Notebook: residue changes in a minibinder against a DUF6415 family protein

R40 of the target stood out at this site: a long, positively charged arginine on a helix, touched by four binder residues in the starting design. Around it lay the acids D33 and D37, the hydrophobic side chains of M15, L38 and L41, and a small-residue stretch at G44 and A45. The target was a DUF6415 family natural product biosynthesis protein from Streptomyces, and the binder was a helical minibinder of 89 residues. Structures and outcomes alike were computed, each outcome coming from a structure prediction model's own rating of the interface; nothing was measured, and whether any design really binds is unknown.

Target sequence: MTGDRSPNSPAHEGMRIATRRVLAADAEPPSTDELQDLQRLYRGAIQQLIPRVEDAAFVLPRDDVPRACALVGIGEARRRLDERPATGLPAGIAHAQRLARSVNALLDHAENLRLRAPAR

Starting binder sequence: PNFNIKMSKEEKKKIKELVLKLFDLIAKGKKSEERKKVYKELEERFLKNEDLRKLYEIYVKSYEKNVGGEKAKRLAIIELGVFFLFVIA

Backbone model:
Amino acid sequence: MTGDRSPNSPAHEGMRIATRRVLAADAEPPSTDELQDLQRLYRGAIQQLIPRVEDAAFVLPRDDVPRACALVGIGEARRRLDERPATGLPAGIAHAQRLARSVNALLDHAENLRLRAPAR
Amino acid sequence: PNFNIKMSKEEKKKIKELVLKLFDLIAKGKKSEERKKVYKELEERFLKNEDLRKLYEIYVKSYEKNVGGEKAKRLAIIELGVFFLFVIA
């Protein structure tokens, strides 16, 4: 019911694998249809990760450095969701890459903050 | 609010496996026939579960406003798949 909370859950690993489609050094450019699917996937991941990272961040002290970094990352991810990239495949790929980097950043924050939660 | 979907552990596990397989296939950028089979199976399982069907139909209707029906279904499957993976599974 509550799901797996380990740092390397299958959901997190599956999403990291998916981001390599546009971020790997040897990635072939996606077709227009592939790009649309990838953008939807990354946007969906960001939308689900933001509230999870927020919940983890807000249980930490206001002066906690990882907390501050996570909140900055959330802000950046929200701005990327609101972008209107230029028409064309190169611009669409660049946008997908920015989305994918935010996915990985939010995954990192979610994992890092979970390890820092008070556990006495 | 709590979101509970009524389904067996076995069905939940199978849908999770299919979603992860779909993401892997999307990441590889190949095997369009295999990818189409996974989309089809996910759609069938989404439609069989009353709660997932309602969500799926909402997503399809939203996308159909701007894209063709087959593309709308593909995007809806991706969106519900992500939701399933992070929220339900």
């Amino acid at each position: 019911m509550t799901g797996d909370r380990s740092p390397n859950s299958p959901a997190h690993e599956g999403m990291r694998i998916a981001t390599r489609r546009v971020l790997a050094a040897d990635a072939e450019p996606p077709s227009t249809d592939e790009l649309q699917d990838l953008q939807r996937l990354y946007r969906g991941a960001i939308q689900q990760l933001i509230p999870r990272v927020e919940d983890a961040a807000f249980v930490l002290p206001r002066d906690d450095v990882p907390r501050a970094c996570a909140l900055v990352g959330i802000g950046e991810a929200r701005r990327r969701l609101d972008e209107r990239p230029a028409t064309g495949l190169p611009a669409g790929i660049a946008h997908a890459q920015r989305l994918a980097r935010s996915v990985n950043a939010l995954l990192d924050h979610a994992e890092n903050l979970r390890l820092r939660a008070p556990a006495r | 609010p709590n979101f509970n979907i009524k389904m067996s552990k076995e069905e939940k596990k199978k849908i999770k496996e299919l979603v992860l397989k779909l993401f892997d296939l999307i990441a590889k950028g190949k095997k369009s026939e295999e990818r189409k089979k996974v989309y089809k199976e996910l759609e069938e399982r989404f439609l069989k579960n009353e709660d997932l069907r309602k969500l799926y139909e909402i997503y399809v209707k939203s996308y159909e406003k701007n894209v063709g029906g087959e593309k709308a279904k593909r995007l809806a499957i991706i969106e519900l798949g992500v939701f399933f993976l992070f929220v339900i599974a």

Each mutant was compared with the parent sequence, meaning the best design up to that point.

1. The first mutant carried I26L, in helix 1 of the binder. I26 had rested against L38 of the target. The mutant was more likely to bind, by the model, and L26 was carried forward into the parent sequence. The new leucine only grazed R21, D37, L38 and L41. Both side chains are hydrophobic and equal in size, so the contacts did not explain the gain.

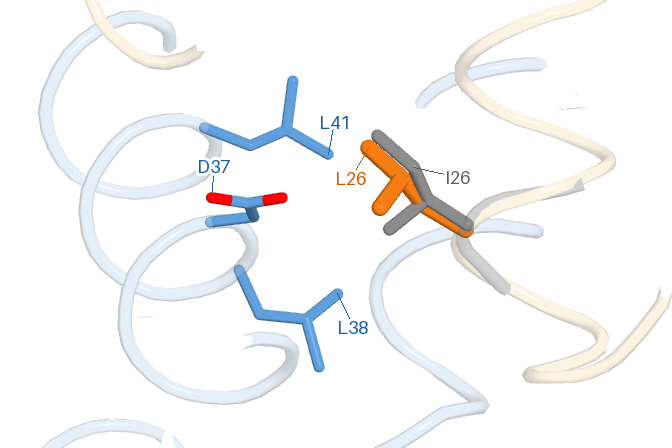
Close-up of I26L, with the old side chain gray, the new one orange and target residues D37, L38 and L41 blue. Only one of the repeated predictions is pictured each time, with dashes for its possible hydrogen bonds; the text goes by what most predictions agree on, which may be fewer bonds.

2. The next substitution was V82N, in helix 4, where V82 had sat against G44 of the target. Predicted affinity decreased sharply, and the parent sequence kept V82. N82 still touched G44, and its side chain hydrogen-bonded to the backbone of L41. A likely reason is that a polar side chain suited this spot less well than a hydrophobic one, even with a hydrogen bond gained.

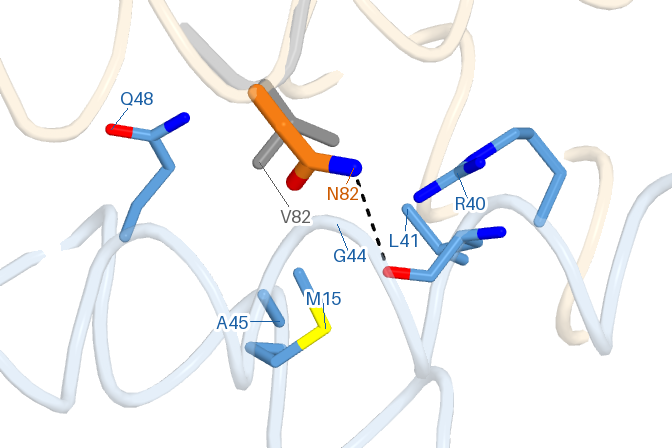
Close-up of V82N, with target residues M15, R40, L41, G44, A45 and Q48.

3. This mutant combined K9E/K28E/Y59K/Y63F. K9 in helix 1 and Y59 in helix 3 had no lasting contact with the target, and K28 in helix 1 only grazed R21. Y63 in helix 3 both hydrogen-bonded to R40 and lay against it. The model saw essentially no change, and the parent sequence stayed as it was. F63 still lay against R40 but, lacking a hydroxyl, lost the hydrogen bond. E28 grazed R21 as before, and E9 and K59 touched nothing steadily. The lost hydrogen bond may have mattered little, although four edits made together could have masked one another.

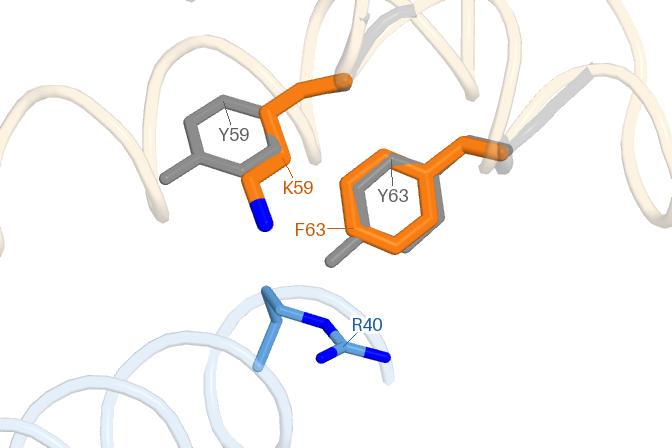
Close-up of Y63F and Y59K, with target residue R40.

4. Four substitutions came together here: K31I/K71S/L75F/F83I. K31, in a loop, had no lasting contact. The other three sat in helix 4: K71 formed a salt bridge with D33 and a hydrogen bond to Q36, L75 lay against Q36 and R40, and F83 grazed Q48. By the model, the mutant was far less likely to bind, and none of the four was kept. The binder was not placed reliably, so no new contacts could be read. Serine has no charge to pair with D33, which may have contributed, but the edits were never separated.

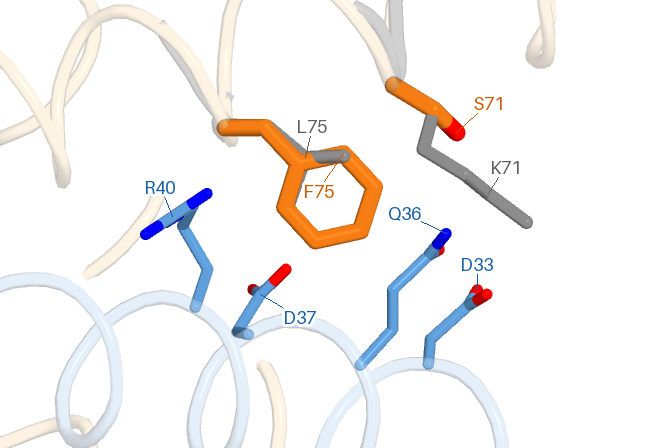
Close-up of L75F and K71S, with the variant laid onto the earlier design's pose and target residues D33, Q36, D37 and R40.

5. F86Y changed a residue near the end of helix 4. F86 had lain against A11, M15, Q48 and L49 of the target. A large drop in predicted affinity followed, and F86 stayed in the parent sequence. Y86 kept A11, Q48 and L49, lost M15, and picked up H12 and R52, with its backbone hydrogen-bonded to R52. These contacts did not explain so large a loss.

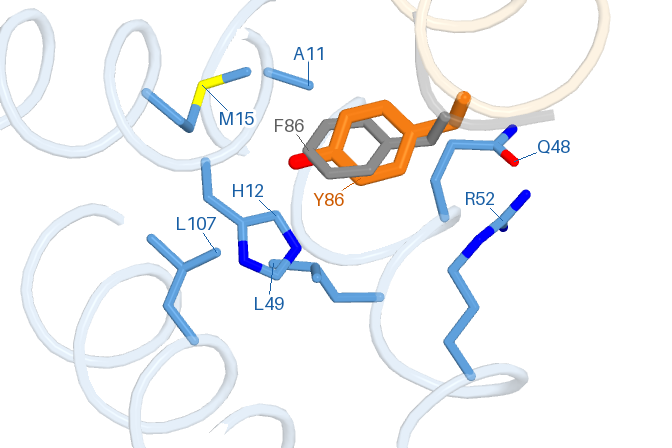
Close-up of F86Y, with target residues A11, H12, M15, Q48, L49, R52 and L107.

6. One residue earlier in helix 4, the substitution was L85Y. L85 had rested against A11 of the target. The mutant was much less likely to bind, by the model, and L85 was retained. No trustworthy placement emerged for Y85, so its contacts remained unknown. Tyrosine is considerably bulkier than leucine, and that extra size may have been hard to fit beside A11.

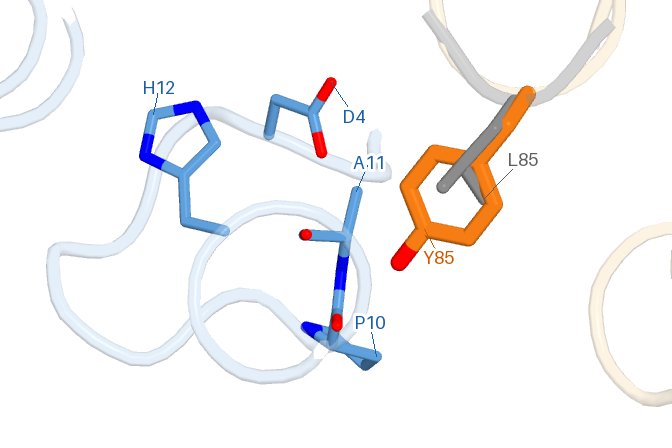
Close-up of L85Y, with the variant laid onto the earlier design's pose and target residues D4, P10, A11 and H12.

7. This mutant carried A27N/G29A/Y39V/A89L. A27 in helix 1 had lain against I17 of the target, and G29, in the loop that follows, had grazed R21 and E34. Y39 in helix 2 had hydrogen-bonded to D37, and A89, at the binder's last position, had grazed M1. Predicted affinity decreased by a large margin, and the parent sequence was unchanged. N27 moved onto Q47, while A29, V39 and L89 held no lasting contact. Valine cannot hydrogen-bond to D37 through its side chain, a possible part of the loss, but the four effects could not be told apart.

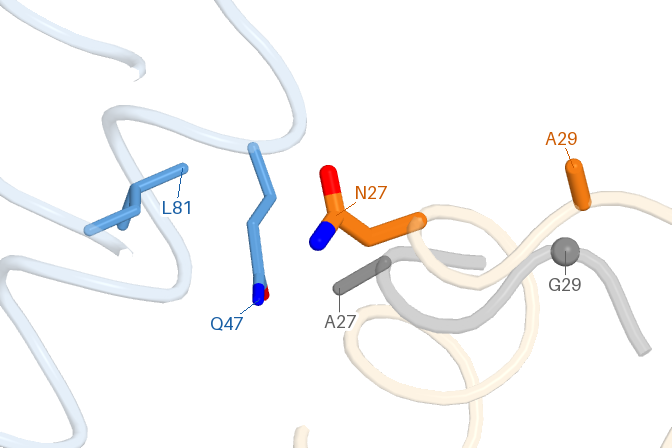
Close-up of A27N and G29A, with the old binder laid onto the new pose and target residues Q47 and L81.

8. The substitutions were P1M/K12R/L26I/K71E, with L26I returning position 26 to its starting residue. P1 in the leading loop and K12 in helix 1 had no lasting contact. L26 grazed R21, D37, L38 and L41, and K71 held its salt bridge with D33 and its hydrogen bond to Q36. The model rated this mutant far less likely to bind, and nothing was carried forward. I26 again lay against L38. E71 kept Q36 but lost the salt bridge, M1 and R12 touched nothing steadily, R74 gained a hydrogen bond to Q36, and A27 lost I17. A negative charge facing D33 was probably unfavorable, though the return to I26 may have shared the blame.

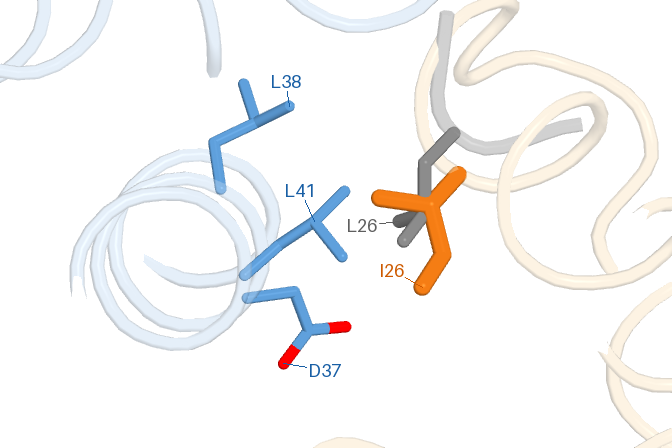
Close-up of L26I, with target residues D37, L38 and L41.

9. Position 82 in helix 4 was changed again, this time by V82H. V82 had rested against G44 of the target. Once more the predicted affinity fell a long way, and V82 remained. H82 reached M15, L41, G44 and A45, and its side chain hydrogen-bonded to the backbone of L41. Elsewhere, L26 settled against L41 and F86 against R52. More contact thus came with a worse prediction. As with asparagine, the likely problem was a polar side chain in place of a hydrophobic one.

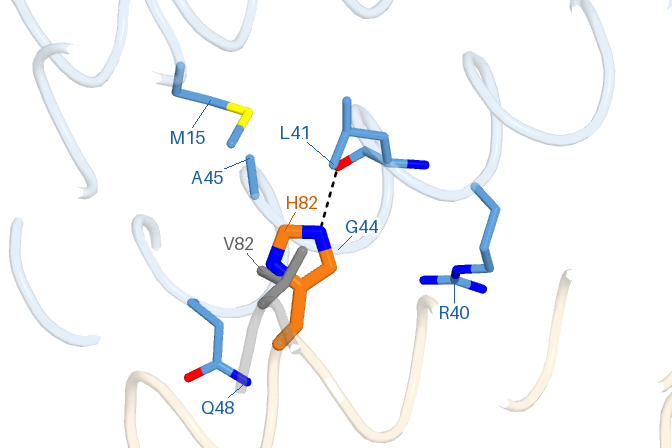
Close-up of V82H, with target residues M15, R40, L41, G44, A45 and Q48.

10. F23I was a single substitution in helix 1. F23 had lain against M15 and L41 of the target. Predicted affinity increased, a plain gain, and I23 joined L26 in the parent sequence. The isoleucine kept L41, gave up M15 and rested against G14 instead. Its smaller size may have suited this patch better than a phenyl ring did.

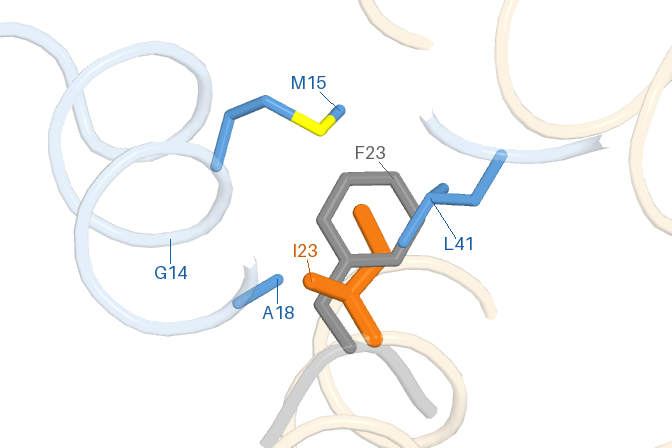
Close-up of F23I, with target residues G14, M15, A18 and L41.

11. This mutant combined K9E/I23F/L26I/F83L, restoring the starting residues at positions 23 and 26. K9 had no lasting contact, I23 lay against G14 and L41, L26 grazed R21, D37, L38 and L41, and F83 in helix 4 grazed Q48. The mutant was less likely to bind, by the model, and the parent sequence kept its own residues. F23 went back to M15 and L41, and I26 to L38. L83 still grazed Q48, and E9 touched nothing steadily. K71 gained a hydrogen bond to Q36, while Y39 lost the one to D37. The result agreed with the earlier gains from L26 and I23, but this group could not show which edit was responsible.

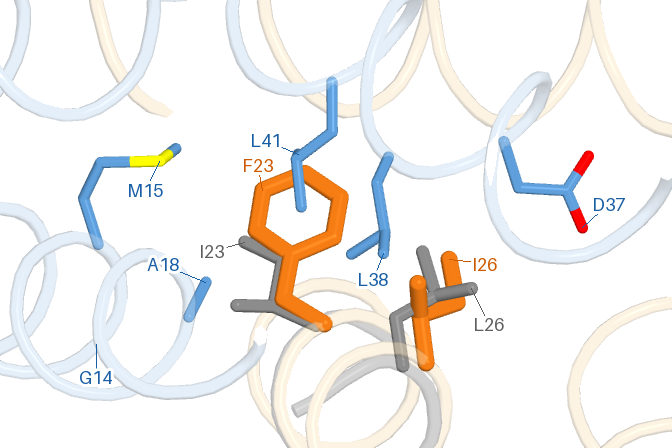
Close-up of I23F and L26I, with target residues G14, M15, A18, D37, L38 and L41.

12. N66H was made in helix 3, at a residue with no lasting contact with the target. The model's rating was practically level with that of the parent sequence, which kept N66. H66 had no steady contact either, and its distance from the interface probably accounted for the lack of effect.

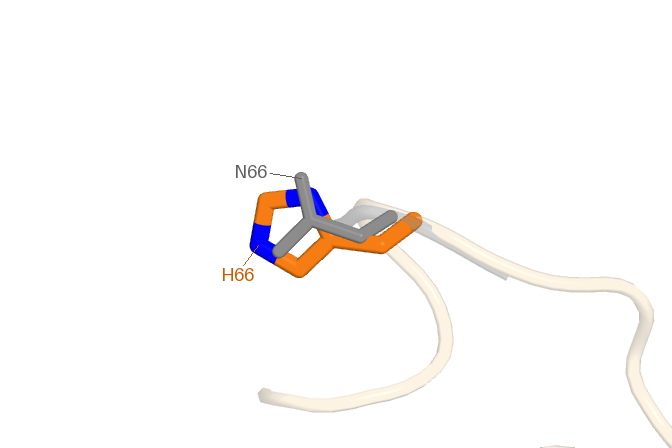
Close-up of N66H, where no target residue is close enough to be drawn.

13. The next mutant carried G29Y/Y39K/L85I/F86Y. G29 had grazed R21 and E34, Y39 had hydrogen-bonded to D37, and L85 had rested against A11. F86 had lain against A11, M15, Q48, L49 and R52, with a backbone hydrogen bond to R52. Predicted affinity dropped steeply, and all four parent residues were retained. The model gave no dependable placement, so there were no new contacts to compare. The cause could not be assigned to any one edit.

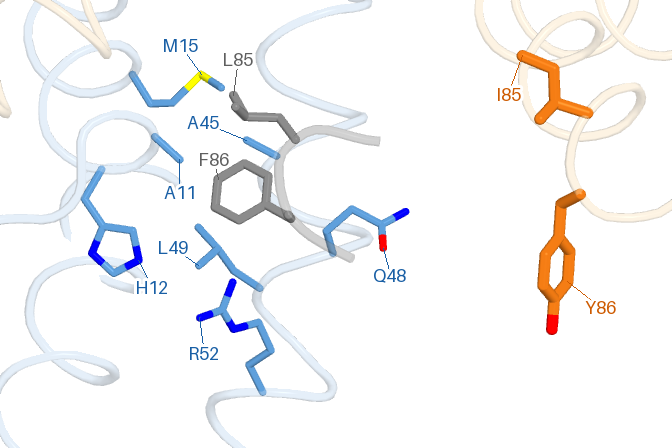
Close-up of F86Y and L85I, with the variant laid onto the earlier design's pose and target residues A11, H12, M15, A45, Q48, L49 and R52.

14. K30E reversed a charge in the loop after helix 1, where K30 had only grazed E34 of the target. By the model, binding was about as likely as before, and K30 stayed. E30 had no lasting contact. The original touch was so light that losing it probably cost little.

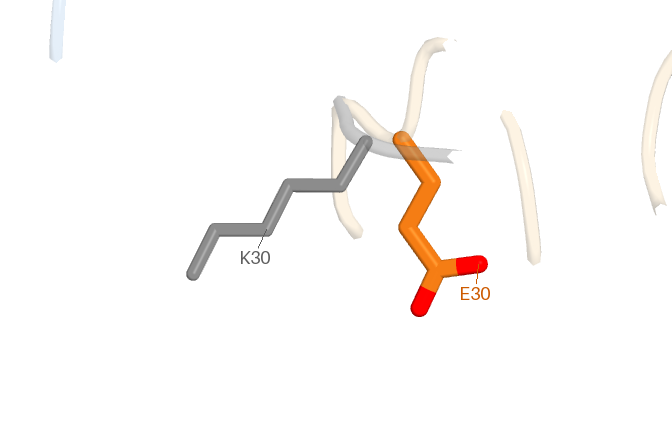
Close-up of K30E, where no target residue is close enough to be drawn.

15. P1S altered the first residue of the binder, in a loop without lasting contact with the target. Predicted affinity held steady, and P1 was kept. S1 had no steady contact either, which fits a position that carried little of the interface.

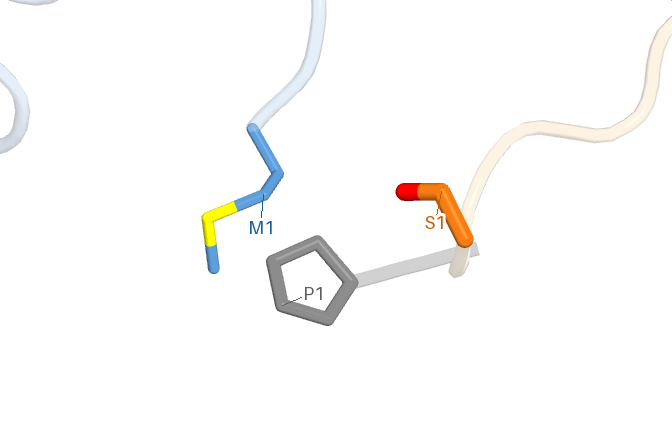
Close-up of P1S, with the old binder laid onto the new pose and target residue M1.

16. F86Y was tried again, now in a parent sequence with I23. F86 lay against A11, M15, Q48, L49 and R52, and its backbone hydrogen-bonded to R52. This time the model found no meaningful difference, and F86 remained. Y86 exchanged M15 for H12 and kept the other contacts, including the backbone hydrogen bond. The same substitution had been strongly unfavorable when position 23 was phenylalanine, the only difference between the two parents. Tolerance of tyrosine therefore seemed to depend on residue 23, although the contacts did not show how.

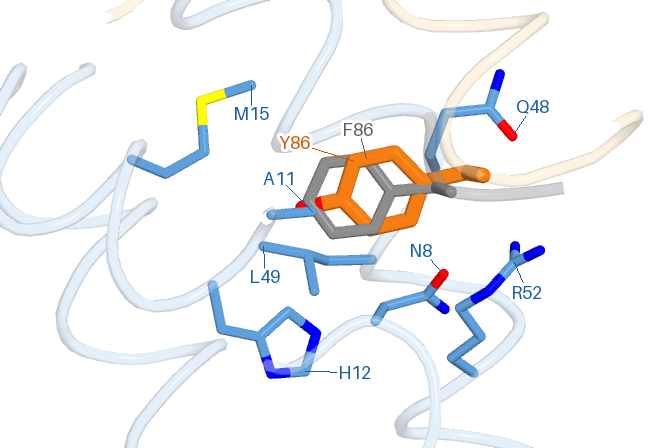
Close-up of F86Y, with target residues N8, A11, H12, M15, Q48, L49 and R52.

17. This mutant combined F3Y/Y59K/Y63D/N66H. F3 in the leading loop, and Y59 and N66 in helix 3, had no lasting contact. Y63 hydrogen-bonded to R40 and lay against it. The mutant was more likely to bind, by the model, a plain gain, and all four substitutions were carried forward. D63 formed a salt bridge with R40, while Y3, K59 and H66 touched nothing steadily. K71 gained a hydrogen bond to Q36, F83 settled against Q48, and L75 traded its contact with Q36 for a backbone hydrogen bond to R40. The opposite charges of D63 and R40 offer a likely reason, but Y63D was not tested alone.

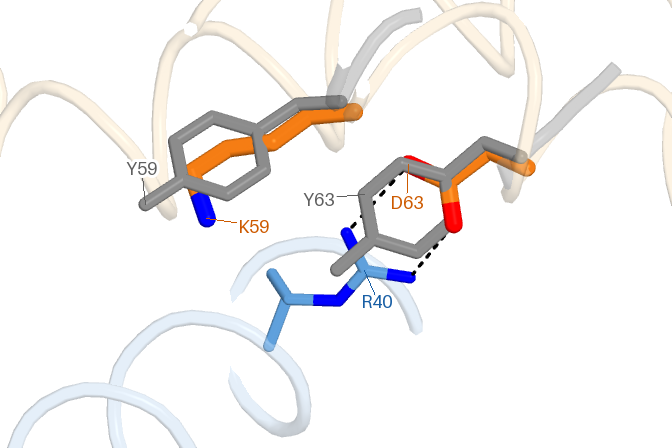
Close-up of Y63D and Y59K, with target residue R40.

18. F83L was made alone in helix 4, where F83 lay against Q48 of the target. The predicted affinity barely moved, and F83 stayed in the parent sequence. L83 rested against Q48 as well, so either hydrophobic side chain appeared to serve here.

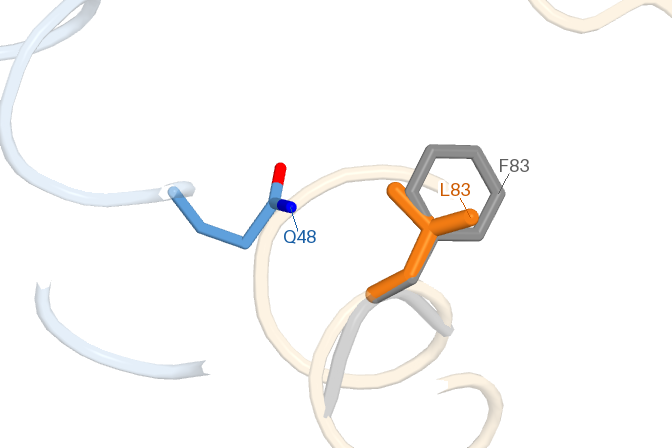
Close-up of F83L, with target residue Q48.

The best design was therefore mutant 17, which joined F3Y, Y59K, Y63D and N66H to the earlier I26L and F23I. It was predicted far more likely to bind than the starting design, with a confidently modelled interface.

Final binder sequence: PNYNIKMSKEEKKKIKELVLKLIDLLAKGKKSEERKKVYKELEERFLKNEDLRKLYEIKVKSDEKHVGGEKAKRLAIIELGVFFLFVIA

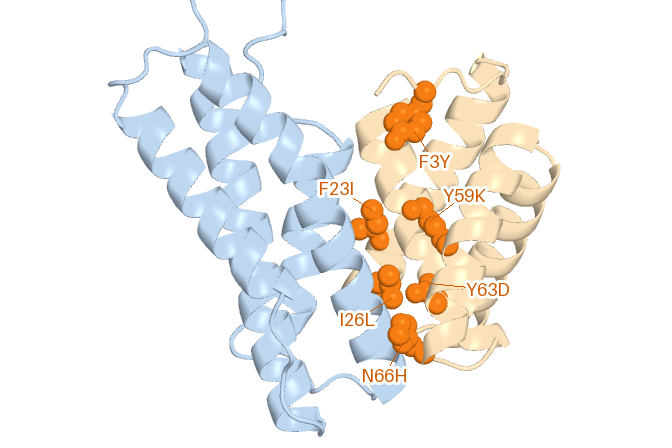
The whole final complex, with the target pale blue, the binder pale orange and the side chains that differ from the start shown as orange spheres.

What this target wants from a binder, as far as the predictions show, is a mostly hydrophobic helix 4 framed by well-placed charges. At position 82, against G44, they favored valine; asparagine and histidine both did much worse despite hydrogen bonds to the L41 backbone. At 85, beside A11, they favored leucine over tyrosine, while isoleucine was tried only within a group that failed. Position 86 wants an aromatic side chain as far as was tested, with phenylalanine the safer choice, since tyrosine was tolerated alone only beside I23. Position 83 accepted phenylalanine or leucine.

In helix 1, the predictions favored isoleucine at 23, near G14 and L41, and leucine at 26. Around the acids and R40, charge appeared to matter. Lysine at 71 paired with D33, and both groups that replaced it fared far worse, though neither isolated it. Aspartate at 63 paired with R40 in the best design, again as part of a group. Y39, hydrogen-bonded to D37, is best left alone, because both groups that changed it fell sharply.

L20, R74, I78 and E79 also touched the target in the final model but were never varied, so their needs remain untested. Positions without steady contact, such as 1 and 66, were tolerant when changed singly. The main things to avoid are polar side chains at 82, tyrosine at 85 and loss of the positive charge at 71, the last with the doubt that grouped edits leave.